The target is Psb28, a cyanobacterial protein associated with photosystem II. Its binding site spans two strands, nearby loops and a helical surface.

Target sequence: MTARIQLAIGIDEEASDVKITRSKDGDTSVAVFFFESPNCMTGPNAATNEILGMYMIDEEGEIITRNVNAKFINGKSAGIEAIHKINGQYEWERFLRFMNRYAEANGMSLNKA

Starting nanobody: DVQLVESGGGLVQAGGSLRLSCAASGFTFDDEFMYWGRQAPGKGREWVSGIFWDASLAAYASSVKGRFTISRDNAKNTLYLQMNNLKPEDTALYYCVKDRAFIIFGKNGWSDNAYWGQGTQVTVSS

The predicted pose of the binder on its target:
Amino acid sequence: MTARIQLAIGIDEEASDVKITRSKDGDTSVAVFFFESPNCMTGPNAATNEILGMYMIDEEGEIITRNVNAKFINGKSAGIEAIHKINGQYEWERFLRFMNRYAEANGMSLNKA
Amino acid sequence: DVQLVESGGGLVQAGGSLRLSCAASGFTFDDEFMYWGRQAPGKGREWVSGIFWDASLAAYASSVKGRFTISRDNAKNTLYLQMNNLKPEDTALYYCVKDRAFIIFGKNGWSDNAYWGQGTQVTVSS
């Protein structure tokens, strides 16, 4: 099963970047995904697609965040930002498994060291 | 003061290997994401590889995947890059970088808070 991210149902997206920050005590992490020109906004039927969240989908199921915001520069759309908060070790390990699968699909490798 | 001191660069023939080191001081090394970046003549800075604070995960640019291995020794405050099967296009000034953030797939590659060393030159002859 190929790991994928969707903002609109059925439309796969490629994140432009993912920024992960770790709290100082290590209890929480925040992953911020940025989509500069998301497929759901630039393809056919762009006007009819509804963005309700970000769905991180792999063989284990879905990880969902509803914290999704349009970004604007000088009144023009600059992309979509999705924020996923990760609390505790269990959520962190699940997120890393997804990210590893997703990175592999996009030509990057996340390896255990 | 924060210091990142890279070493291990040099001249090598294509197909050869080099191991870069970065000695870190002036901060808590095992709190930081660490990276290698590089800059070829006349080009912008390129993200090469990054590694989590505890070495639990590493990431590589597609151009170096399978040839380079990033590692860290938190007891010695040292970051490493093992470079195998070197190619002329790997010729660049290689930088050690620290950051409180880990950026994957980024077009800019780095956060605003990244701190860069002075670099070590790697030259790969054909």

All structures and binding outcomes here come from computation, not measurement. Numbering is sequential along each chain, not by an antibody scheme. Swaps are always in the binder, and each variant is built on and compared with the running best.

## Variant 1

Problem: Phe52 contacts target Trp92 and Leu96, Ile103 target Lys19, and Phe105 a target patch including Val18, Tyr102 and Met108. What do Phe52Ile, Ile103Tyr and Phe105His do?

Solution: Predicted binding is essentially unchanged, so the starting design stays. Tyr103 still meets target Lys19, while Ile52 keeps only target Trp92 and His105 only target Met108. The contacts don't explain this tolerance.

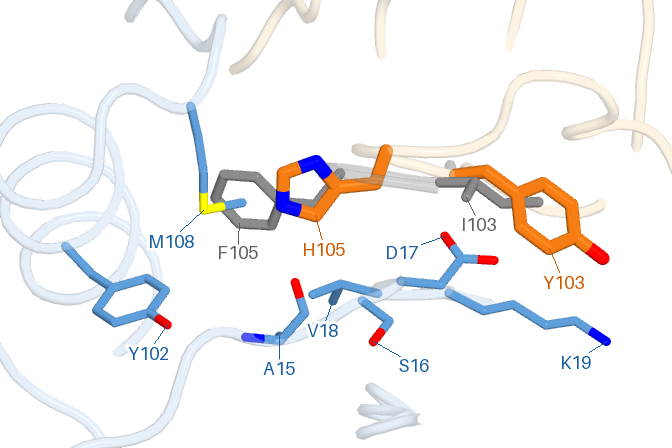
Phe105His and Ile103Tyr near target Lys19 and Met108, with old side chains gray, new ones orange and target residues blue. The close-ups each come from a single predicted structure, whose polar contacts are dashed; only those that persist from model to model count as bonds in the text.

## Variant 2

Problem: Ala58 pairs backbones with target Asn111, and Gly106 grazes target Ser16 and Asp17. How do Ala58Met and Gly106Leu fare?

Solution: They bring a predicted gain and are kept. Met58 adds packing against target Asn111, and Leu106 against target Asp17. Either larger side chain may help by burying more surface.

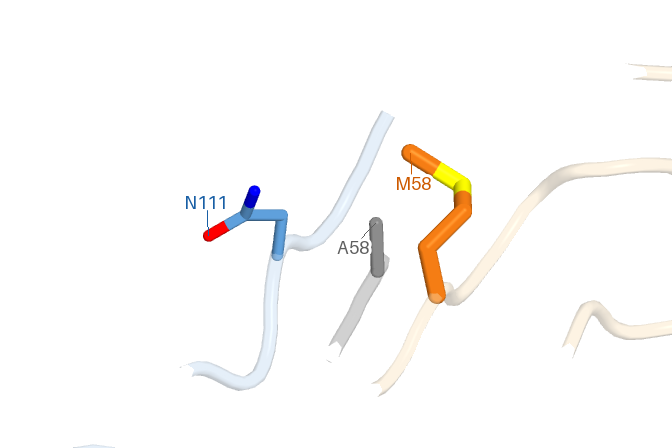
Ala58Met beside target Asn111.

## Variant 3

Problem: Phe33 in CDR1 brushes target Ile20. What follows from Phe33Tyr?

Solution: Predicted binding is improved, and Tyr33 joins the running best. It hydrogen-bonds to the backbone of target Arg22, probably through its added hydroxyl, which would explain the gain.

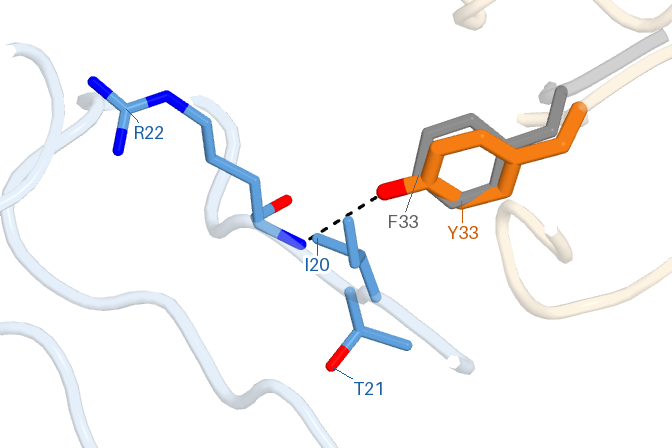
Phe33Tyr with target Ile20, Thr21 and Arg22.

## Variant 4

Problem: Tyr33 bonds to target Arg22, Phe52 rests on target Arg22 and Trp92, and Lys107 pairs backbones with target Ser16. What about Tyr33Arg, Phe52Leu and Lys107Arg?

Solution: The predicted loss is large. No reliable pose emerges, so any cause, such as repulsion between binder Arg33 and target Arg22, is conjecture.

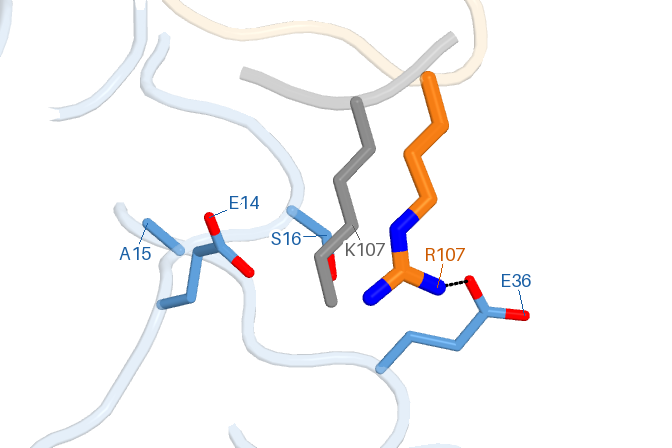
Lys107Arg near target Glu14 and Ser16.

## Variant 5

Problem: Ser56, Phe102 and Leu106 pair backbones with target Ala113, Ile20 and Ser16 respectively, and the latter two binder residues also make nonpolar contacts. How do Ser56Asp, Phe102Asp and Leu106Ile compare?

Solution: This variant is far inferior by the score and cannot be placed with confidence. Burying a charge against target Ile20 and Leu110 is one plausible cost.

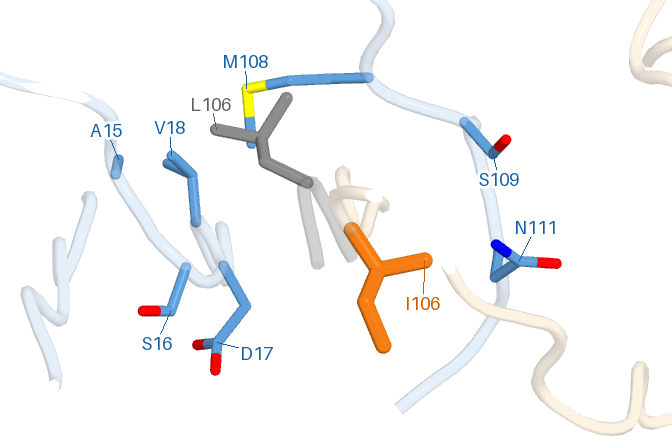
Leu106Ile near target Ala15, Ser16 and Met108.

## Variant 6

Problem: Trp53 in CDR2 lies against target Lys24, while Phe105 now only skims target Ser16, Asp17 and Met108. What do Trp53Asn and Phe105Tyr change?

Solution: Predicted binding is reduced. Asn53 has no steady partner and Tyr105 stays peripheral, suggesting that the tryptophan's broad ring is missed.

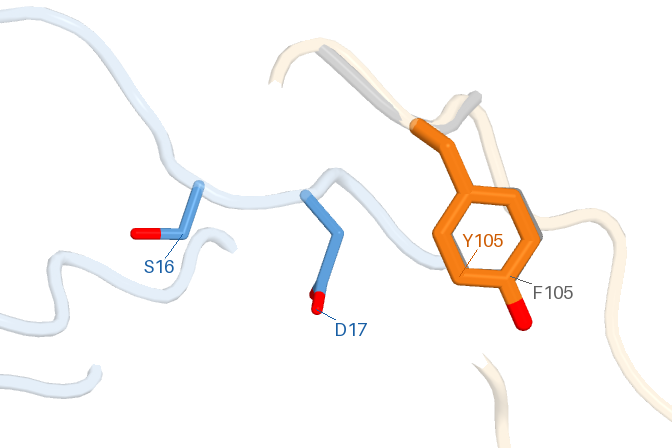
Phe105Tyr beside target Ser16 and Asp17.

## Variant 7

Problem: Asp31 forms a salt bridge with target Lys24, Met58 contacts target Asn111, and Leu106 now reaches target Ala15, Tyr102, Asn106 and Met108. What comes of Asp31Glu, Met58Ile and Leu106Gly?

Solution: A large predicted loss results. The backbone bonds at binder 58 and 106 survive, but their packing and the salt bridge disappear. Each loss may contribute.

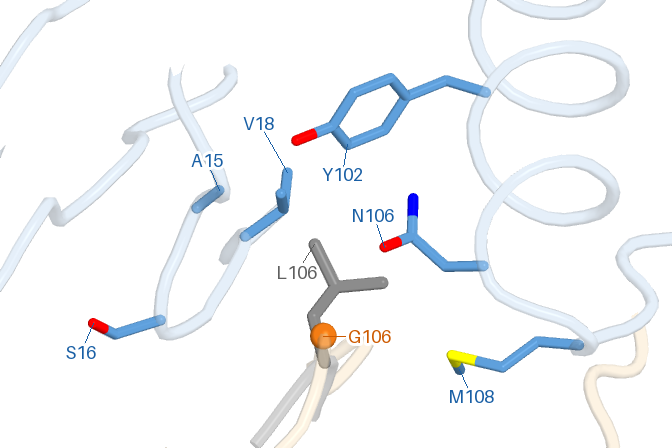
Leu106Gly with target Ala15, Tyr102, Asn106 and Met108.

## Variant 8

Problem: In CDR3, Ile103 touches target Lys19, Phe105 is peripheral, and Leu106 occupies the patch around target Tyr102. How do Ile103Leu, Phe105Leu and Leu106Phe fare?

Solution: The variant is superior by the score and becomes the running best. Phe106 keeps the patch and adds packing with target Ser16, Asp17 and Val18, while Leu103 also reaches target Asp17. The ring may fill this surface better, though it is not tested alone here.

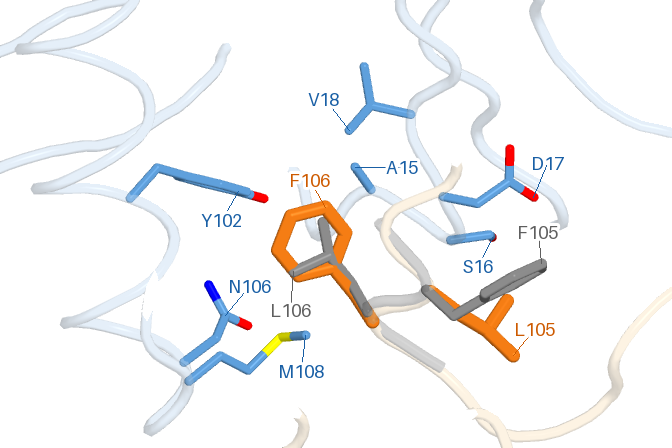
Leu106Phe and Phe105Leu near target Asp17, Tyr102 and Met108.

## Variant 9

Problem: Phe106 spans target Ala15 to Val18 and the Tyr102 patch. What does Phe106Leu do alone?

Solution: It is predicted to be harmful. Leu106 merely grazes target Ser16 and Asp17. This isolates the value of phenylalanine, whose flat ring probably bridges strand and helix more consistently.

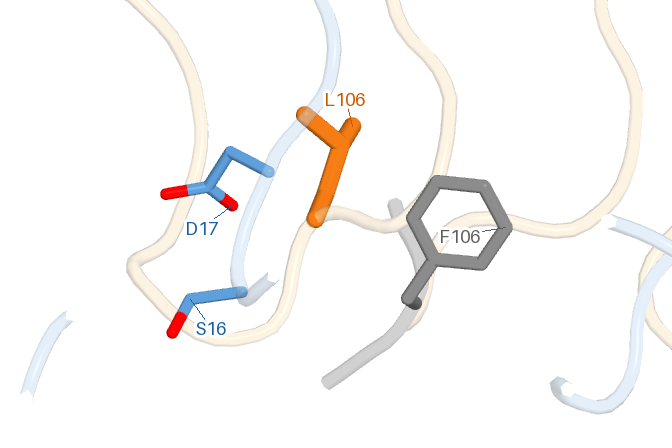
Phe106Leu near target Ser16 and Asp17, with the old binder overlaid on the new pose.

## Variant 10

Problem: Leu103 contacts target Asp17 and Lys19, Phe106 covers its patch, and Trp110 has no steady partner. What about Leu103Ile, Phe106Leu and Trp110Glu?

Solution: Together they give a predicted loss. Ile103 makes only glancing contact, and Leu106 rests only against target Asp17. Given variant 9, losing the ring could suffice.

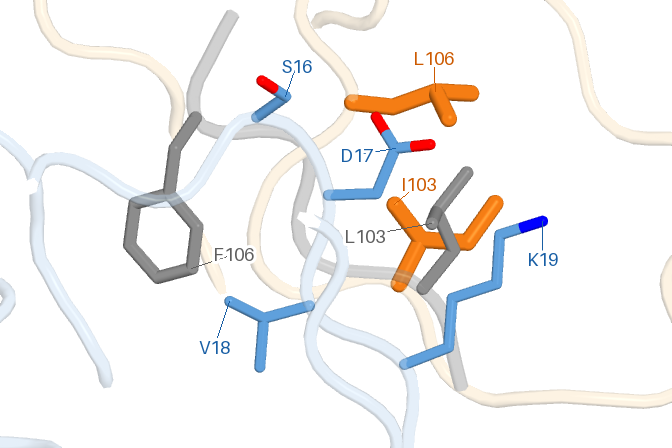
Phe106Leu and Leu103Ile along target Ser16 to Lys19, with the old binder overlaid.

## Variant 11

Problem: Met58 lies against target Asn111, and Leu103 against target Asp17 and Lys19. How do Met58His and Leu103Asn compare?

Solution: The pair is inferior by the score. His58 preserves methionine's contacts, whereas Asn103 keeps only target Lys19. A polar side chain may suit that lysine's hydrocarbon stem less well, but the contacts don't settle the cause.

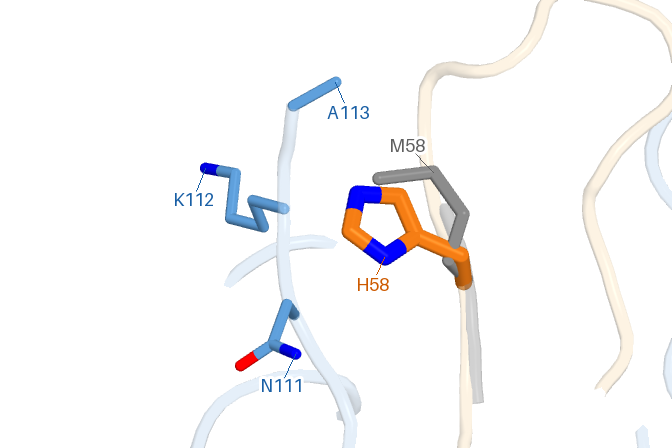
Met58His beside target Asn111 to Ala113.

## Variant 12

Problem: Leu103 touches target Asp17 and Lys19, Leu105 skims the surface, and Trp110 lacks a steady contact. What follows from Leu103Ile, Leu105Phe and Trp110Glu?

Solution: They are predicted to be helpful and carry forward. Ile103 retains target Lys19, Phe105 settles against target Asp17, and Glu110 remains unengaged. No single swap can be credited.

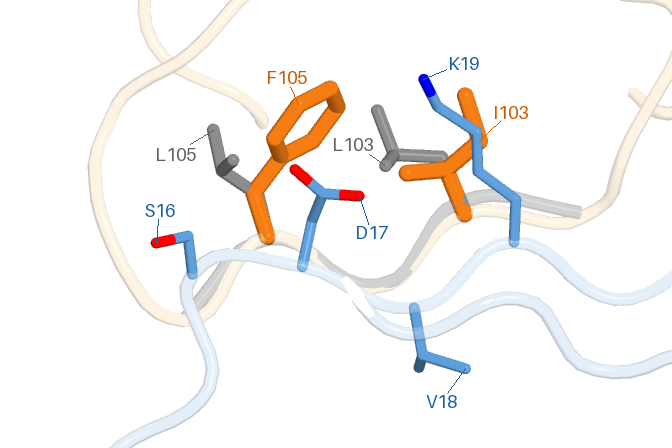
Leu103Ile and Leu105Phe near target Asp17 and Lys19.

## Variant 13

Problem: Tyr33 engages target Thr21 and Arg22, and Ile104 pairs backbones with target Val18. What do Tyr33Asn and Ile104Pro do?

Solution: Predicted binding is sharply reduced, and both positions lose their hydrogen bonds. Asparagine is probably too short, while proline has no backbone NH to donate.

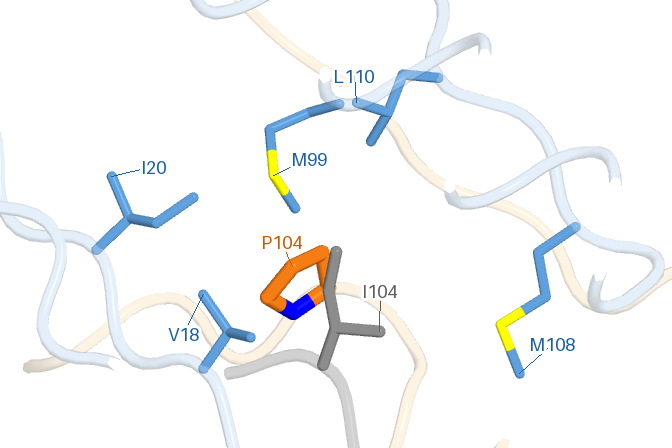
Ile104Pro near target Val18 and Ile20.

## Variant 14

Problem: Asp31 pairs with target Lys24, Ile104 with target Val18, and Phe106 covers the target Tyr102 patch. How do Asp31Glu, Ile104Val and Phe106Ser fare?

Solution: They are predicted to be very harmful. Val104 keeps its backbone bond and Ser106 hydrogen-bonds to target Asp17, but the salt bridge and ring packing vanish, likely outweighing that new bond.

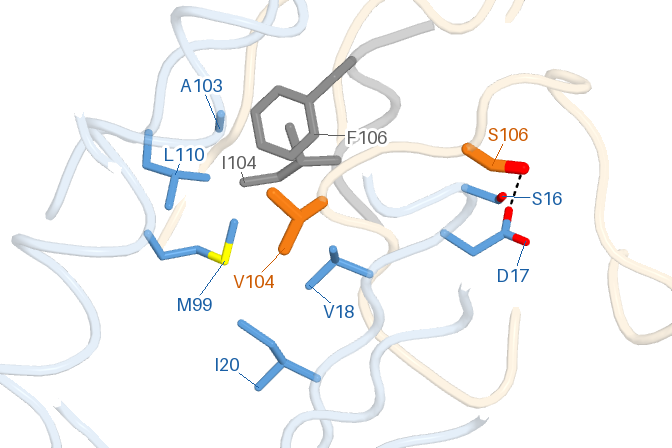
Phe106Ser and Ile104Val near target Asp17, Val18 and Ile20, with the old binder overlaid.

## Variant 15

Problem: Phe52 contacts target Ile20, Arg22 and Trp92, Phe102 target Ile20 and Leu110, and Phe106 its patch. What comes of Phe52Trp, Phe102Ile and Phe106Leu?

Solution: The result is far inferior by the score. Trp52 loses target Ile20, Ile102 loses target Leu110, and Leu106 retains only target Asp17. Poorer nonpolar packing is the likely reason.

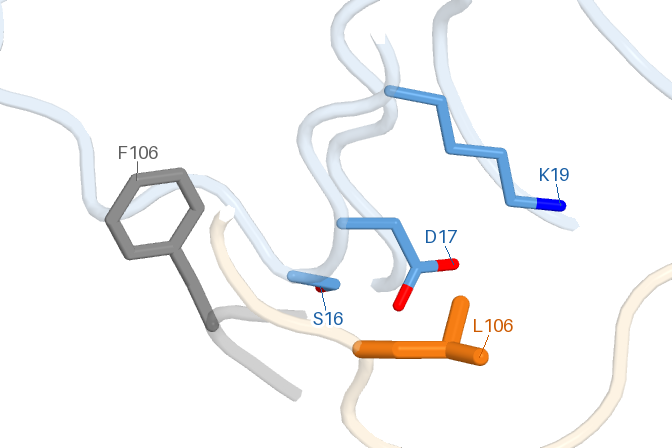
Phe106Leu near target Ser16, Asp17 and Lys19, with the old binder overlaid.

## Variant 16

Problem: Ile103 rests on target Lys19, and Phe106 bridges the target's strand and helix. What about Ile103Leu and Phe106Ser?

Solution: There is a large predicted loss, with no dependable pose. Since Leu103 belongs to an earlier running best, the small polar serine is the likelier cause.

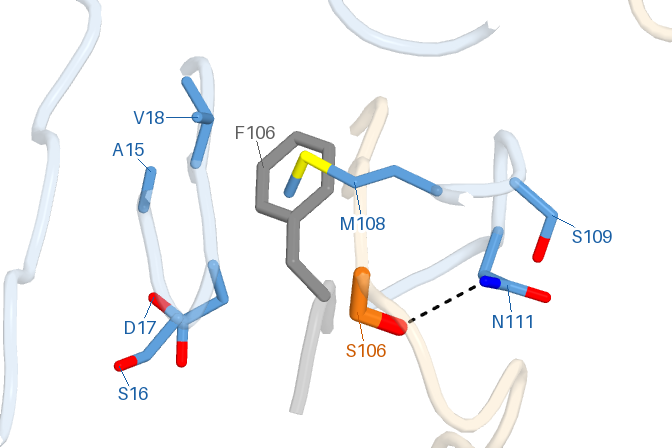
Phe106Ser near target Ala15 to Val18 and Met108.

## Variant 17

Problem: Ala55 brushes target Ala113, Ala59 grazes target Ser109 and Leu110, and Ile103 contacts target Lys19. What do Ala55Lys, Ala59Leu and Ile103Lys change?

Solution: Predicted binding is greatly reduced. Leu59 gains packing with target Met108 and Leu110, but binder Trp47 and Lys65 each lose an interaction with that methionine. Crowding there, or repulsion between binder Lys103 and target Lys19, may be responsible.

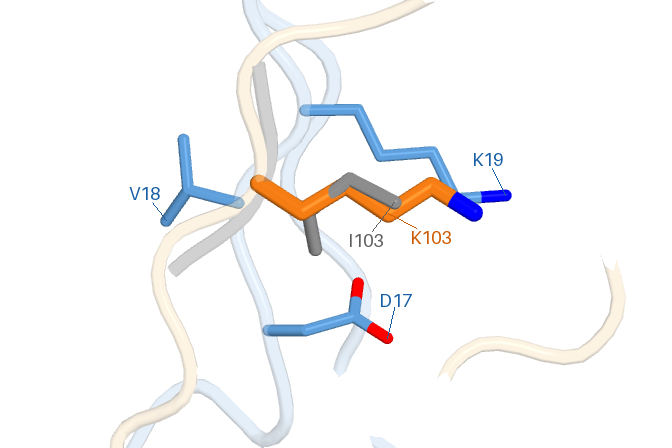
Ile103Lys beside target Asp17 to Lys19.

## What the predictions favor

Variant 12 is the overall best, far superior to the start by the score, with a confidently modelled interface. Its net swaps are Phe33Tyr, Ala58Met, Gly106Phe and Trp110Glu.

Final sequence: DVQLVESGGGLVQAGGSLRLSCAASGFTFDDEYMYWGRQAPGKGREWVSGIFWDASLMAYASSVKGRFTISRDNAKNTLYLQMNNLKPEDTALYYCVKDRAFIIFFKNGESDNAYWGQGTQVTVSS

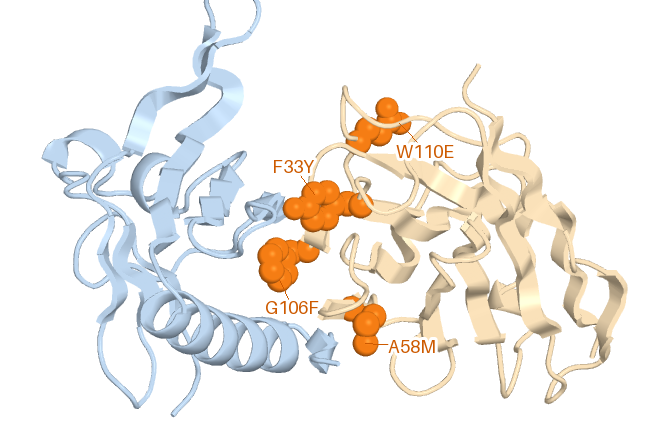
The final complex, with the target pale blue, the binder pale orange and side chains changed from the start as orange spheres.

The predictions favor backbone pairing along both target strands: binder 102, 104, 106 and 107 with target Ser16 to Ile20, and binder 56, 58 and 60 with target Ser109 to Ala113. Single swaps support two binder side chains directly: Tyr33 for its hydrogen bond and Phe106 for its broad packing.

Combined swaps suggest, less firmly, keeping binder Asp31 and Trp53 against target Lys24, along with methionine at binder 58, phenylalanine at 102, and isoleucine or leucine at 103. The predictions argue for avoiding smaller side chains at binder 106 and, more tentatively, proline at 104 or charges at 33, 102 and 103.